# Substitutions in a nanobody against bacterial ribonuclease P protein

The target was the protein component of bacterial ribonuclease P: MPSQCFSKVRRLRRRGEFKRVFDLALRTHGRFLSVLMAPNEMGASRLGIVASRKLGDAVRRNRAKRLIREVFRKSSPLLFKSAVDLVVIPRRELFDATYPSLENDFLSAVKRCVARLPADGTR

The starting nanobody, numbered sequentially like the target, was: EVQLVESGGGLVQPGRSLTLSCAASGFTVGDVWMGWYRQAPGKQRELVAAIIDDMILYADSVKGRFTISRDNAKNSIYLQMNSLRPEDTALYYCAAEDFIDSPKQYWGQGTQVTVSS

Structure prediction before any mutation:
């Protein structure tokens, strides 16, 4: 089935979920994206993306969102142990990244946030 | 140089209203993410309201009572606070974040709001 768990991204959808992340989040800034991370009690990590109008038109913003969802999807097994909500904000430089460099930038930003989480809260 | 200057705080009775202002310099308020945070004595700073592109966010405790707005001509944001309660007593901070070009968070020095009889 093409909608298996590996192809499906759990999403932040409600404004209250975004607000909670903006309120509580540990923030890291990579070369191509910024990551806001807050622990959750949902048992699975979830993704919100805020692609600013400063990035360009809807086509560019939607491309950025697709790339970030794919990077998150490929990283999801690593994140499930943490059970976090992420808000990812593409930077302007994202459009110049190769996919491997974007993936590495994302993982580096996430690892820096995870390292600052309380140890017991990540199990 | 980026500066954020809050004003409009004061002492008011419960049920009354206040309007906070945040005048910005060194950037255009429409180009960055902006919000109001508050910190009550002995508590952590919390997000009260934010404007993030076309998304407006409120804390549940202020929803329906507080309204955030932006005036690009005055390069300012505002917080209209209605039906004030004693638990709204806090130091209120204006904040700005540029995630796109030069990721950094900027803070004002705060304006005190005290709600008591």
């Amino acid at each position: 089935m093409p909608s298996q768990c590996f192809s499906k991204v759990r999403r932040l959808r409600r404004r209250g979920e975004f607000k909670r992340v903006f309120d509580l989040a540990l923030r890291t800034h990579g070369r191509f994206l910024s990551v806001l991370m807050a622990p959750n009690e949902m048992g699975a990590s979830r993704l919100g993306i805020v692609a600013s109008r400063k990035l360009g038109d809807a086509v560019r913003r939607n491309r950025a969102k697709r790339l970030i969802r794919e990077v998150f999807r490929k990283s999801s097994p690593l994140l499930f142990k943490s059970a976090v909500d992420l808000v990812v904000i593409p930077r302007r430089e994202l459009f110049d990244a190769t996919y491997p460099s974007l993936e590495n930038d994302f993982l580096s930003a996430v690892k820096r946030c995870v390292a600052r989480l309380p140890a017991d809260g990540t199990r | 140089e980026v500066q954020l200057v809050e004003s409009g705080g004061g002492l008011v009775q419960p049920g009354r209203s206040l309007t906070l202002s945040c005048a910005a310099s060194g950037f255009t308020v429409g180009d960055v993410w902006m919000g109001w945070y508050r910190q009550a004595p002995g508590k952590q700073r919390e997000l009260v309201a934010a404007i993030i592109d076309d998304m407006i966010l409120y804390a549940d405790s202020v929803k329906g009572r507080f309204t955030i707005s932006r005036d690009n001509a005055k390069n300012s944001i505002y917080l209209q606070m209605n039906s004030l309660r004693p638990e709204d007593t806090a130091l209120y901070y204006c904040a700005a974040e540029d995630f796109i070009d030069s990721p950094k968070q900027y803070w004002g020095q705060g304006t005190q709001v005290t709600v008591s009889s």

Every structure and every change in binding described here was predicted by computation, and none was measured.

1. The first mutant, M55L in CDR2, ranked worse than the starting design, which remained the incumbent. The binder's Met55 had rested against target Phe18, whereas leucine lay against target Arg15. The longer, unbranched methionine may reach the aromatic ring more easily, and a new backbone hydrogen bond from binder Ile100 to target Arg91 evidently did not compensate.

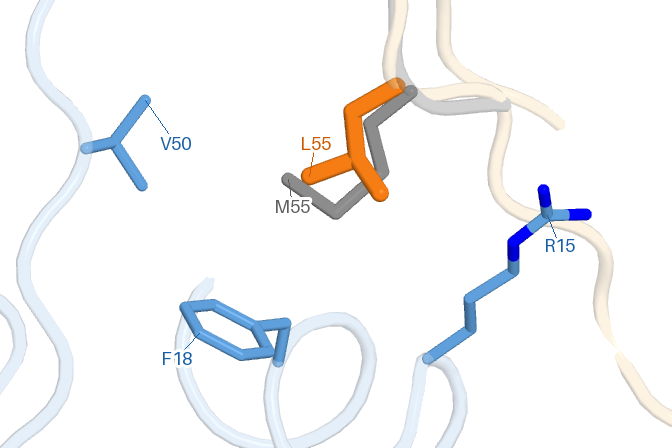
M55L beside target Arg15, Phe18 and Val50, with the old side chain in gray, the new one in orange and target residues in blue. The close-ups each come from a single predicted structure, whose polar contacts are dashed; only those that persist from model to model count as bonds in the text.

2. With I56L in CDR2 and D98S in CDR3, the modelled interface improved, and both were carried forward. Binder position 56 kept its backbone hydrogen bond to target Arg15, and the adjacent Met55 gained contact with that arginine. Ser98 gave up the aspartate's salt bridge to target Lys54 and found no lasting partner. This comparison alone could not divide the credit between the substitutions.

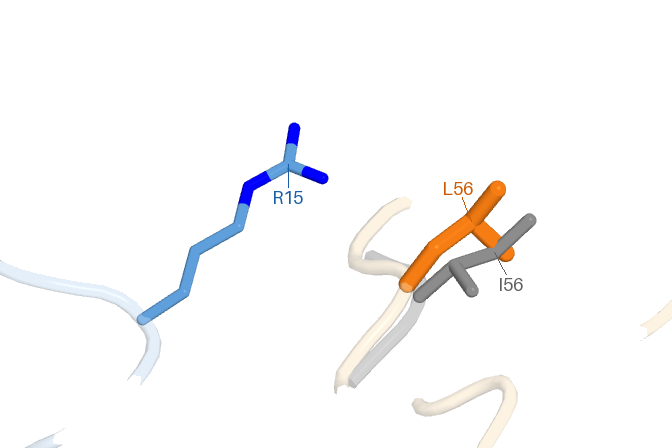
I56L next to target Arg15.

3. The CDR3 pair I100Y and P103G was strongly disfavored by the calculation. Binder Ile100 had fitted against target Ser52, Leu55 and Arg92; tyrosine kept only Ser52 of these and added Ile89. Binder Pro103 had lain against target His29 and Arg91, while glycine offered just a backbone hydrogen bond to His29. Either loss of packing could have been responsible.

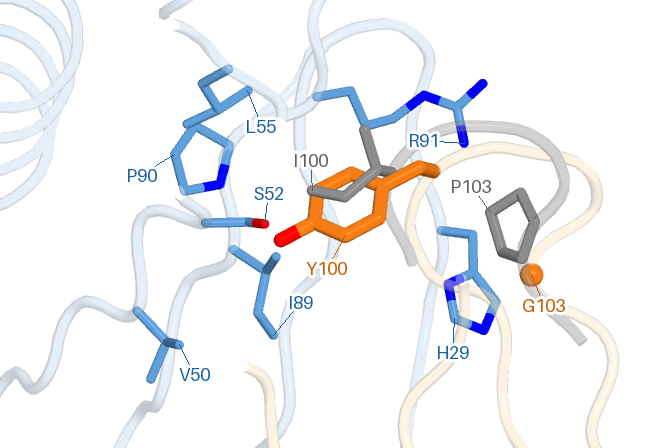
I100Y and P103G among target residues including His29, Ser52, Leu55, Ile89 and Arg91.

4. The reversion L56I was expected to give a weaker binder than the incumbent. The backbone hydrogen bond to target Arg15 gave way to a glancing contact. Because binder Ser98 was retained, this mutant showed that leucine was preferred over isoleucine in that background. Isoleucine branches close to the backbone and may constrain it, although it had allowed the same bond in the starting design.

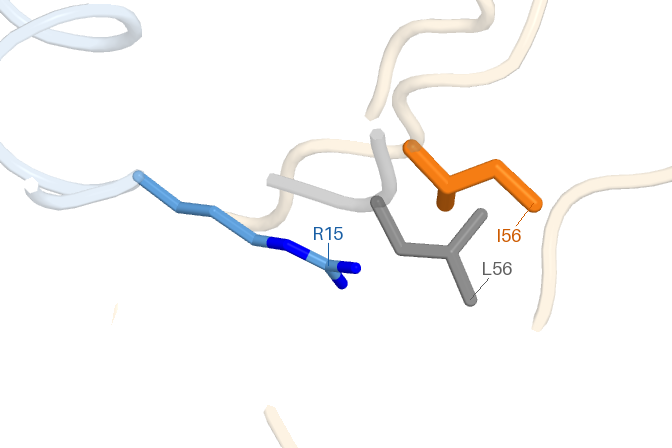
L56I alongside target Arg15.

5. I100R ranked far worse than the incumbent. The mutant could not be placed reliably on the target, so its contacts were unknown. The binder's isoleucine had touched target Ser52, Leu55 and Arg92, and a long, positive side chain probably suits neither the nonpolar leucine nor the like-charged arginine.

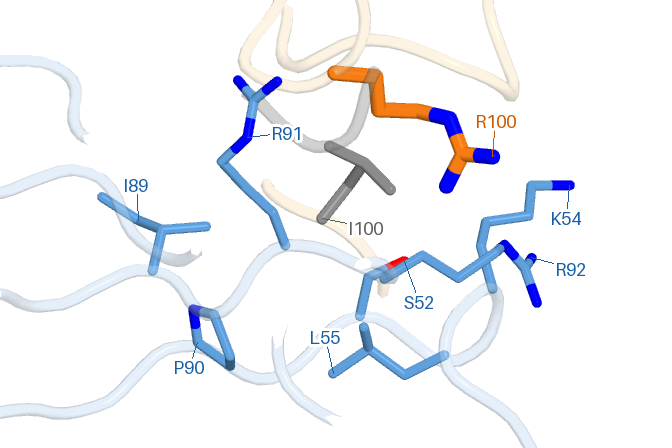
I100R with nearby target residues, including Ser52, Lys54, Leu55 and Arg92.

6. The next CDR3 mutant, D101S, was inferior by the score. Serine preserved the backbone hydrogen bond to target Arg91, but replaced the salt bridge to target Arg92 with an ordinary hydrogen bond. Since both partners were retained, the negative charge itself seems to have been valuable beside this basic stretch.

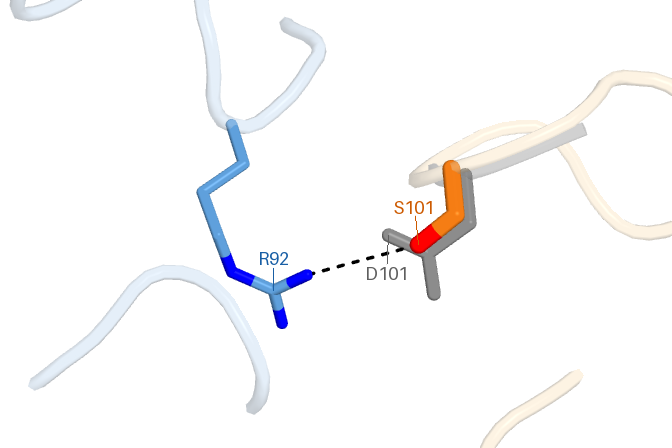
D101S beside target Arg92.

7. Combining M55L with L56I produced what was expected to be a much weaker binder. No dependable complex emerged to compare with the incumbent, in which Met55 lay against target Arg15 and Phe18 and the Leu56 backbone bonded to that arginine. Each substitution had already been disfavored alone, and neither rescued the other.

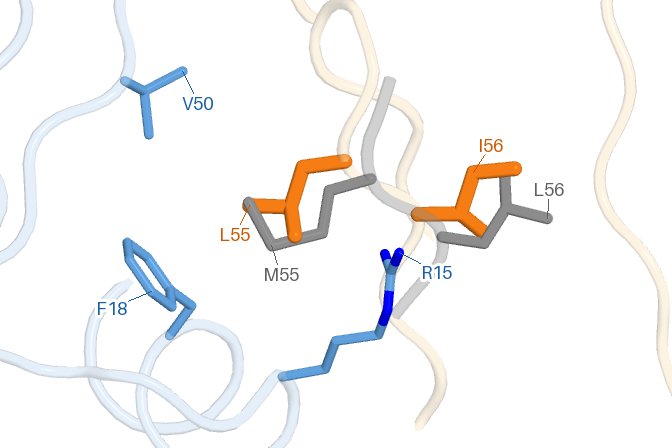
M55L and L56I near target Arg15, Phe18 and Val50.

8. The calculation heavily disfavored D101P, and the binding arrangement became uncertain. Binder Asp101 had supplied a salt bridge to target Arg92 and a backbone hydrogen bond to target Arg91. Proline has no charge, lacks the backbone amide hydrogen and restricts the shape of a loop, so it may have undermined both interactions at once.

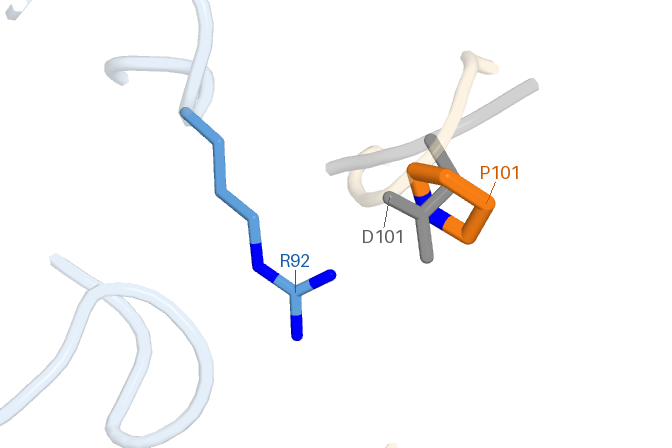
D101P next to target Arg92.

9. L56F and A59V, made together in CDR2, ranked far worse. In the incumbent, Leu56 had bonded through its backbone to target Arg15, and Ala59 had only grazed target Lys19. The mutant had no trustworthy placement. Added bulk might have disturbed the loop, but the old contacts did not explain so large a drop or point to either substitution.

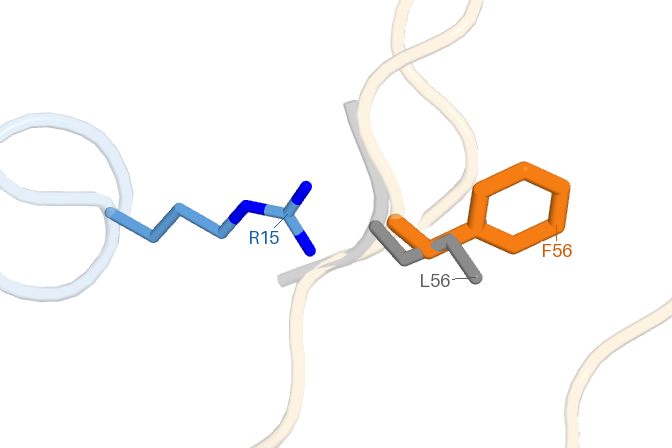
L56F alongside target Arg15.

10. I52V ranked about level with the incumbent and was not adopted. Valine, one carbon smaller, still reached target Phe22, suggesting that either aliphatic side chain can serve against this ring. Binder Asp53 lost its contacts with target Ser52 and Arg53, and binder Met55 lost its contact with target Arg15, without an evident net cost.

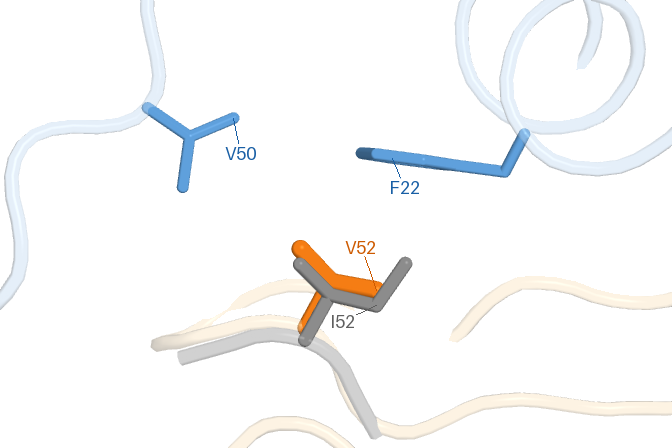
I52V beside target Phe22 and Val50.

11. W33F in CDR1 was superior by the score and became the incumbent. Tryptophan had spanned target Phe22, Val50 and Ile89, while phenylalanine touched only Phe22. Other binder residues, however, gained contacts: Val32 with target Ile89, Ile52 with target Val50, and Phe99 with target Phe22. The smaller ring may have let its neighbors settle more closely around this hydrophobic patch.

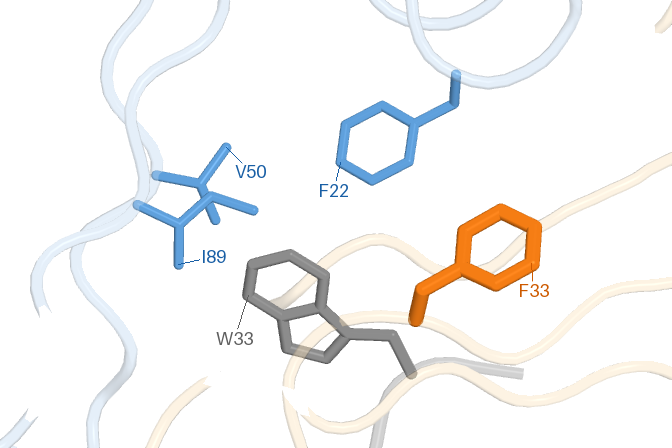
W33F with target Phe22, Val50 and Ile89.

12. When P103G was tried alone, the modelled interface deteriorated sharply. Packing against target His29 and Arg91 again gave way to a backbone hydrogen bond to His29. Binder Ile100 also lost its contact with target Leu55 and its main-chain hydrogen bond with target Arg92, and a new salt bridge between binder Asp31 and target Lys54 did not make up the difference. Proline probably both supplies a contact surface and holds CDR3 in shape.

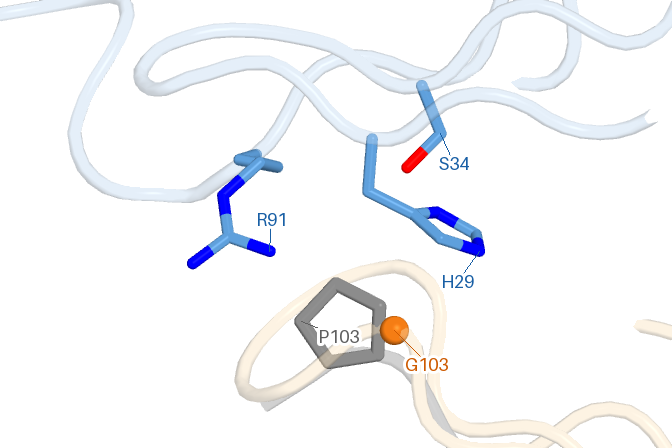
P103G near target His29, Ser34 and Arg91.

13. E97Y in CDR3 was far inferior by the score. Glutamate had formed a salt bridge with target Arg27; tyrosine lay against target Arg27 and His29 and hydrogen-bonded to the histidine. Binder Gln105 gained a hydrogen bond to that arginine, but the main-chain bond between binder Ile100 and target Arg92 disappeared. The new contacts apparently could not replace the charge pair and the backbone pairing.

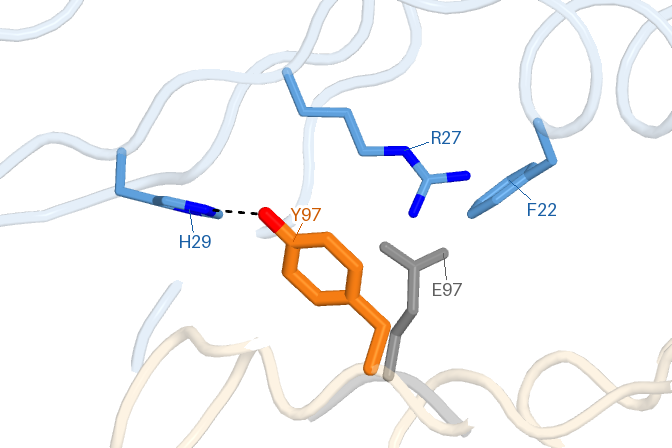
E97Y among target Phe22, Arg27 and His29.

14. The calculation neither favored nor disfavored V32Q with D54W, so the incumbent stayed. Binder position 32 exchanged packing against target Ile89 for a faint touch on target Lys54. Binder position 54 lost its packing and salt bridge with target Arg53 and only brushed target Ala51. Meanwhile, binder Asp31 and Glu97 gained packing against target Lys54 and Arg27, respectively. The lost contacts may have been dispensable, or opposing effects may have cancelled.

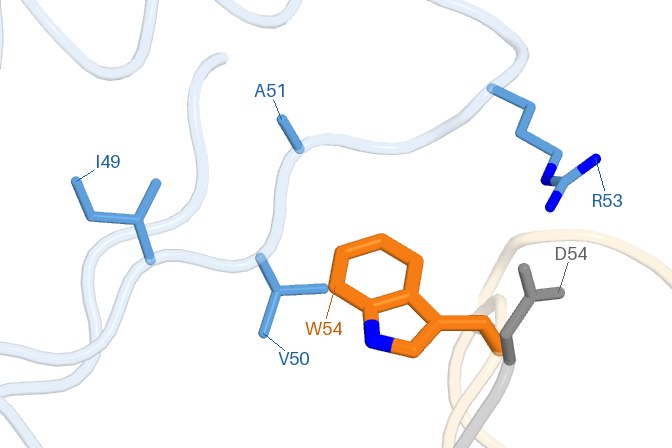
D54W beside target Ile49, Val50, Ala51 and Arg53.

15. The CDR2 mutant carrying L57W and Y58K was expected to bind much more weakly, and its position on the target was left unresolved. Binder Leu57 had nestled among target Arg15, Phe18 and Lys19, while binder Tyr58 had scarcely reached that lysine. Tryptophan could be too large for this helical surface, and the added positive charge could be repelled by it, but the two effects were not separated.

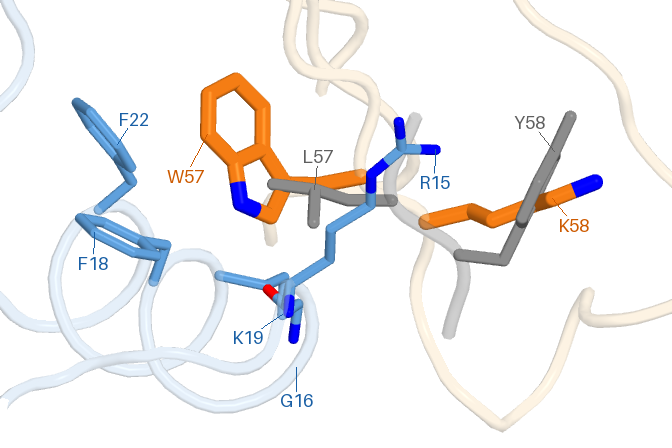
L57W and Y58K with target residues including Arg15, Phe18, Lys19 and Phe22.

16. F99D ranked far worse and yielded no reliable model of the complex. The binder's phenylalanine had reached target Phe22, His29, Ser34, Leu36 and Ile89, mostly on the strands. Aspartate would cover little of this largely uncharged surface, and burying its charge would probably be costly.

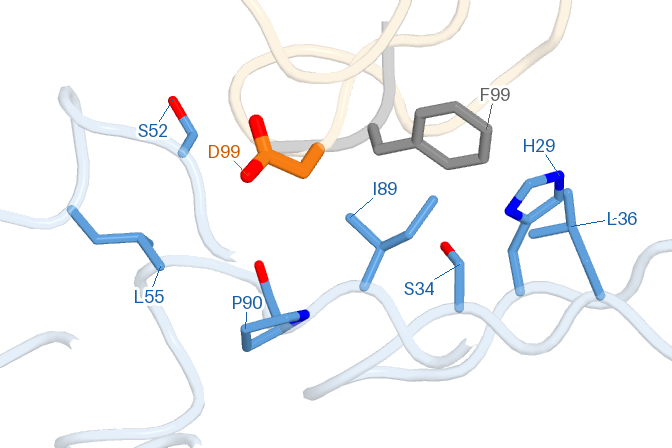
F99D amid target residues including His29, Ser34, Leu36 and Ile89.

17. L56S left the ranking essentially unchanged and was not kept. Serine made the same backbone hydrogen bond to target Arg15 as leucine had. A large hydrophobic side chain therefore seemed unnecessary here, and leucine's earlier advantage may have come from removing isoleucine's branch next to the backbone.

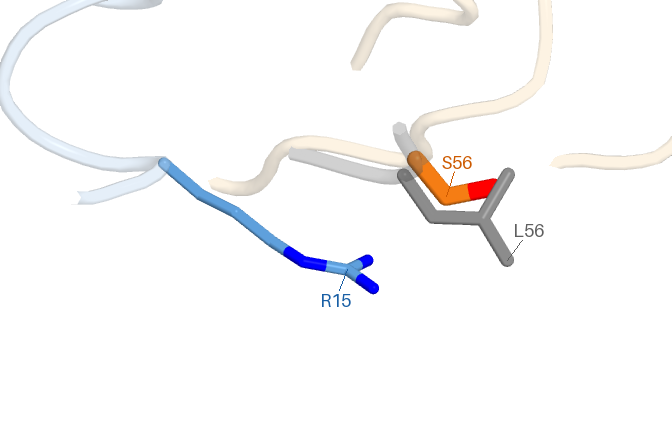
L56S next to target Arg15.

18. V32M in CDR1 was favored by the calculation and became the incumbent. Valine had touched target Ile89, yet methionine made no persistent contact with the target. Binder Phe33 now reached target Val50 and Ile89, and binder Asp31 met target Lys54, while binder Ile52 and Phe99 lost their respective contacts with target Val50 and Phe22. The benefit may have been indirect, through a repositioning of CDR1, since methionine's own contacts did not explain it.

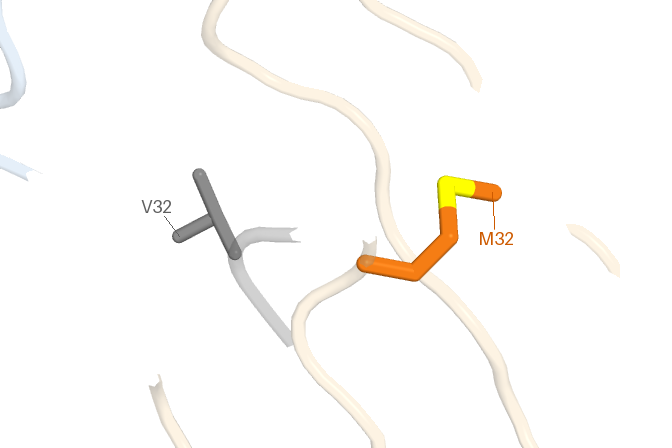
V32M, with the old binder laid onto the new pose and no target residue close enough to be drawn.

19. Q105N in CDR3 was about equal to the incumbent by the score and was set aside. Glutamine had only skimmed target Arg27, and the shorter asparagine had no steady partner. So marginal a contact probably contributed little.

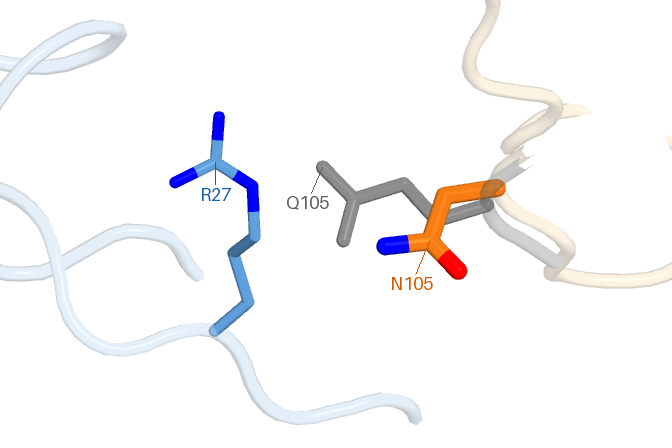
Q105N beside target Arg27.

The best design overall was mutant 18, which carried V32M, W33F, I56L and D98S: EVQLVESGGGLVQPGRSLTLSCAASGFTVGDMFMGWYRQAPGKQRELVAAIIDDMLLYADSVKGRFTISRDNAKNSIYLQMNSLRPEDTALYYCAAESFIDSPKQYWGQGTQVTVSS

It ranked far better than the starting nanobody, and its interface was predicted with confidence.

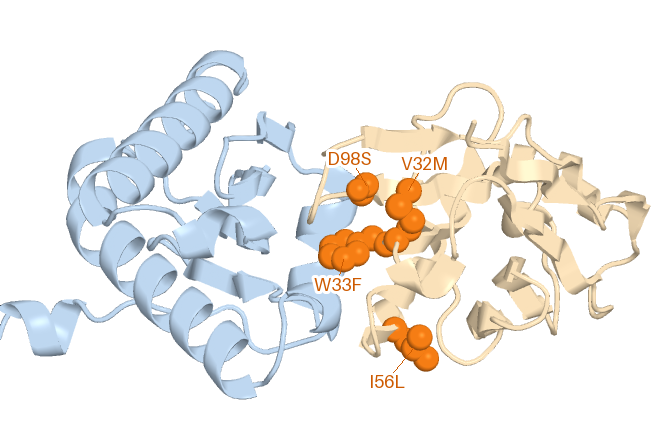
The whole final complex, with the target in pale blue, the binder in pale orange and the side chains that differ from the start as orange spheres.

Against this target, the predictions favored a hydrophobic center with acidic residues around it. At the center, binder Phe33 covered target Phe22, Val50 and Ile89 and was preferred to tryptophan, while binder Phe99 covered target His29, Ser34, Leu36 and Ile89. Isoleucine and valine served about equally at binder position 52. Along the target helix bearing Arg15, Phe18 and Lys19, the favored design kept Met55, which outranked leucine, and Leu57. Its framework residue Leu47 also lay on this helix but was never varied.

In the binder's CDR3, the predictions favored nonpolar Ile100, rigid Pro103, and the negative charges of Glu97 and Asp101, facing target Arg27 and Arg92, respectively. Salt bridges did not all appear equally valuable, since those of binder Asp54 and Asp98 were lost in double mutants without a net penalty. Side chains with no steady contact of their own also mattered: methionine was preferred to valine at binder position 32, and leucine to isoleucine at 56, where serine did about as well as leucine.

The predictions argued against putting aspartate at binder position 99, arginine at 100 or glycine at 103, and against removing the acid at 97 or 101. Larger aromatic residues at 56, 57 and 100 were also disfavored, although each was tested only alongside a second substitution.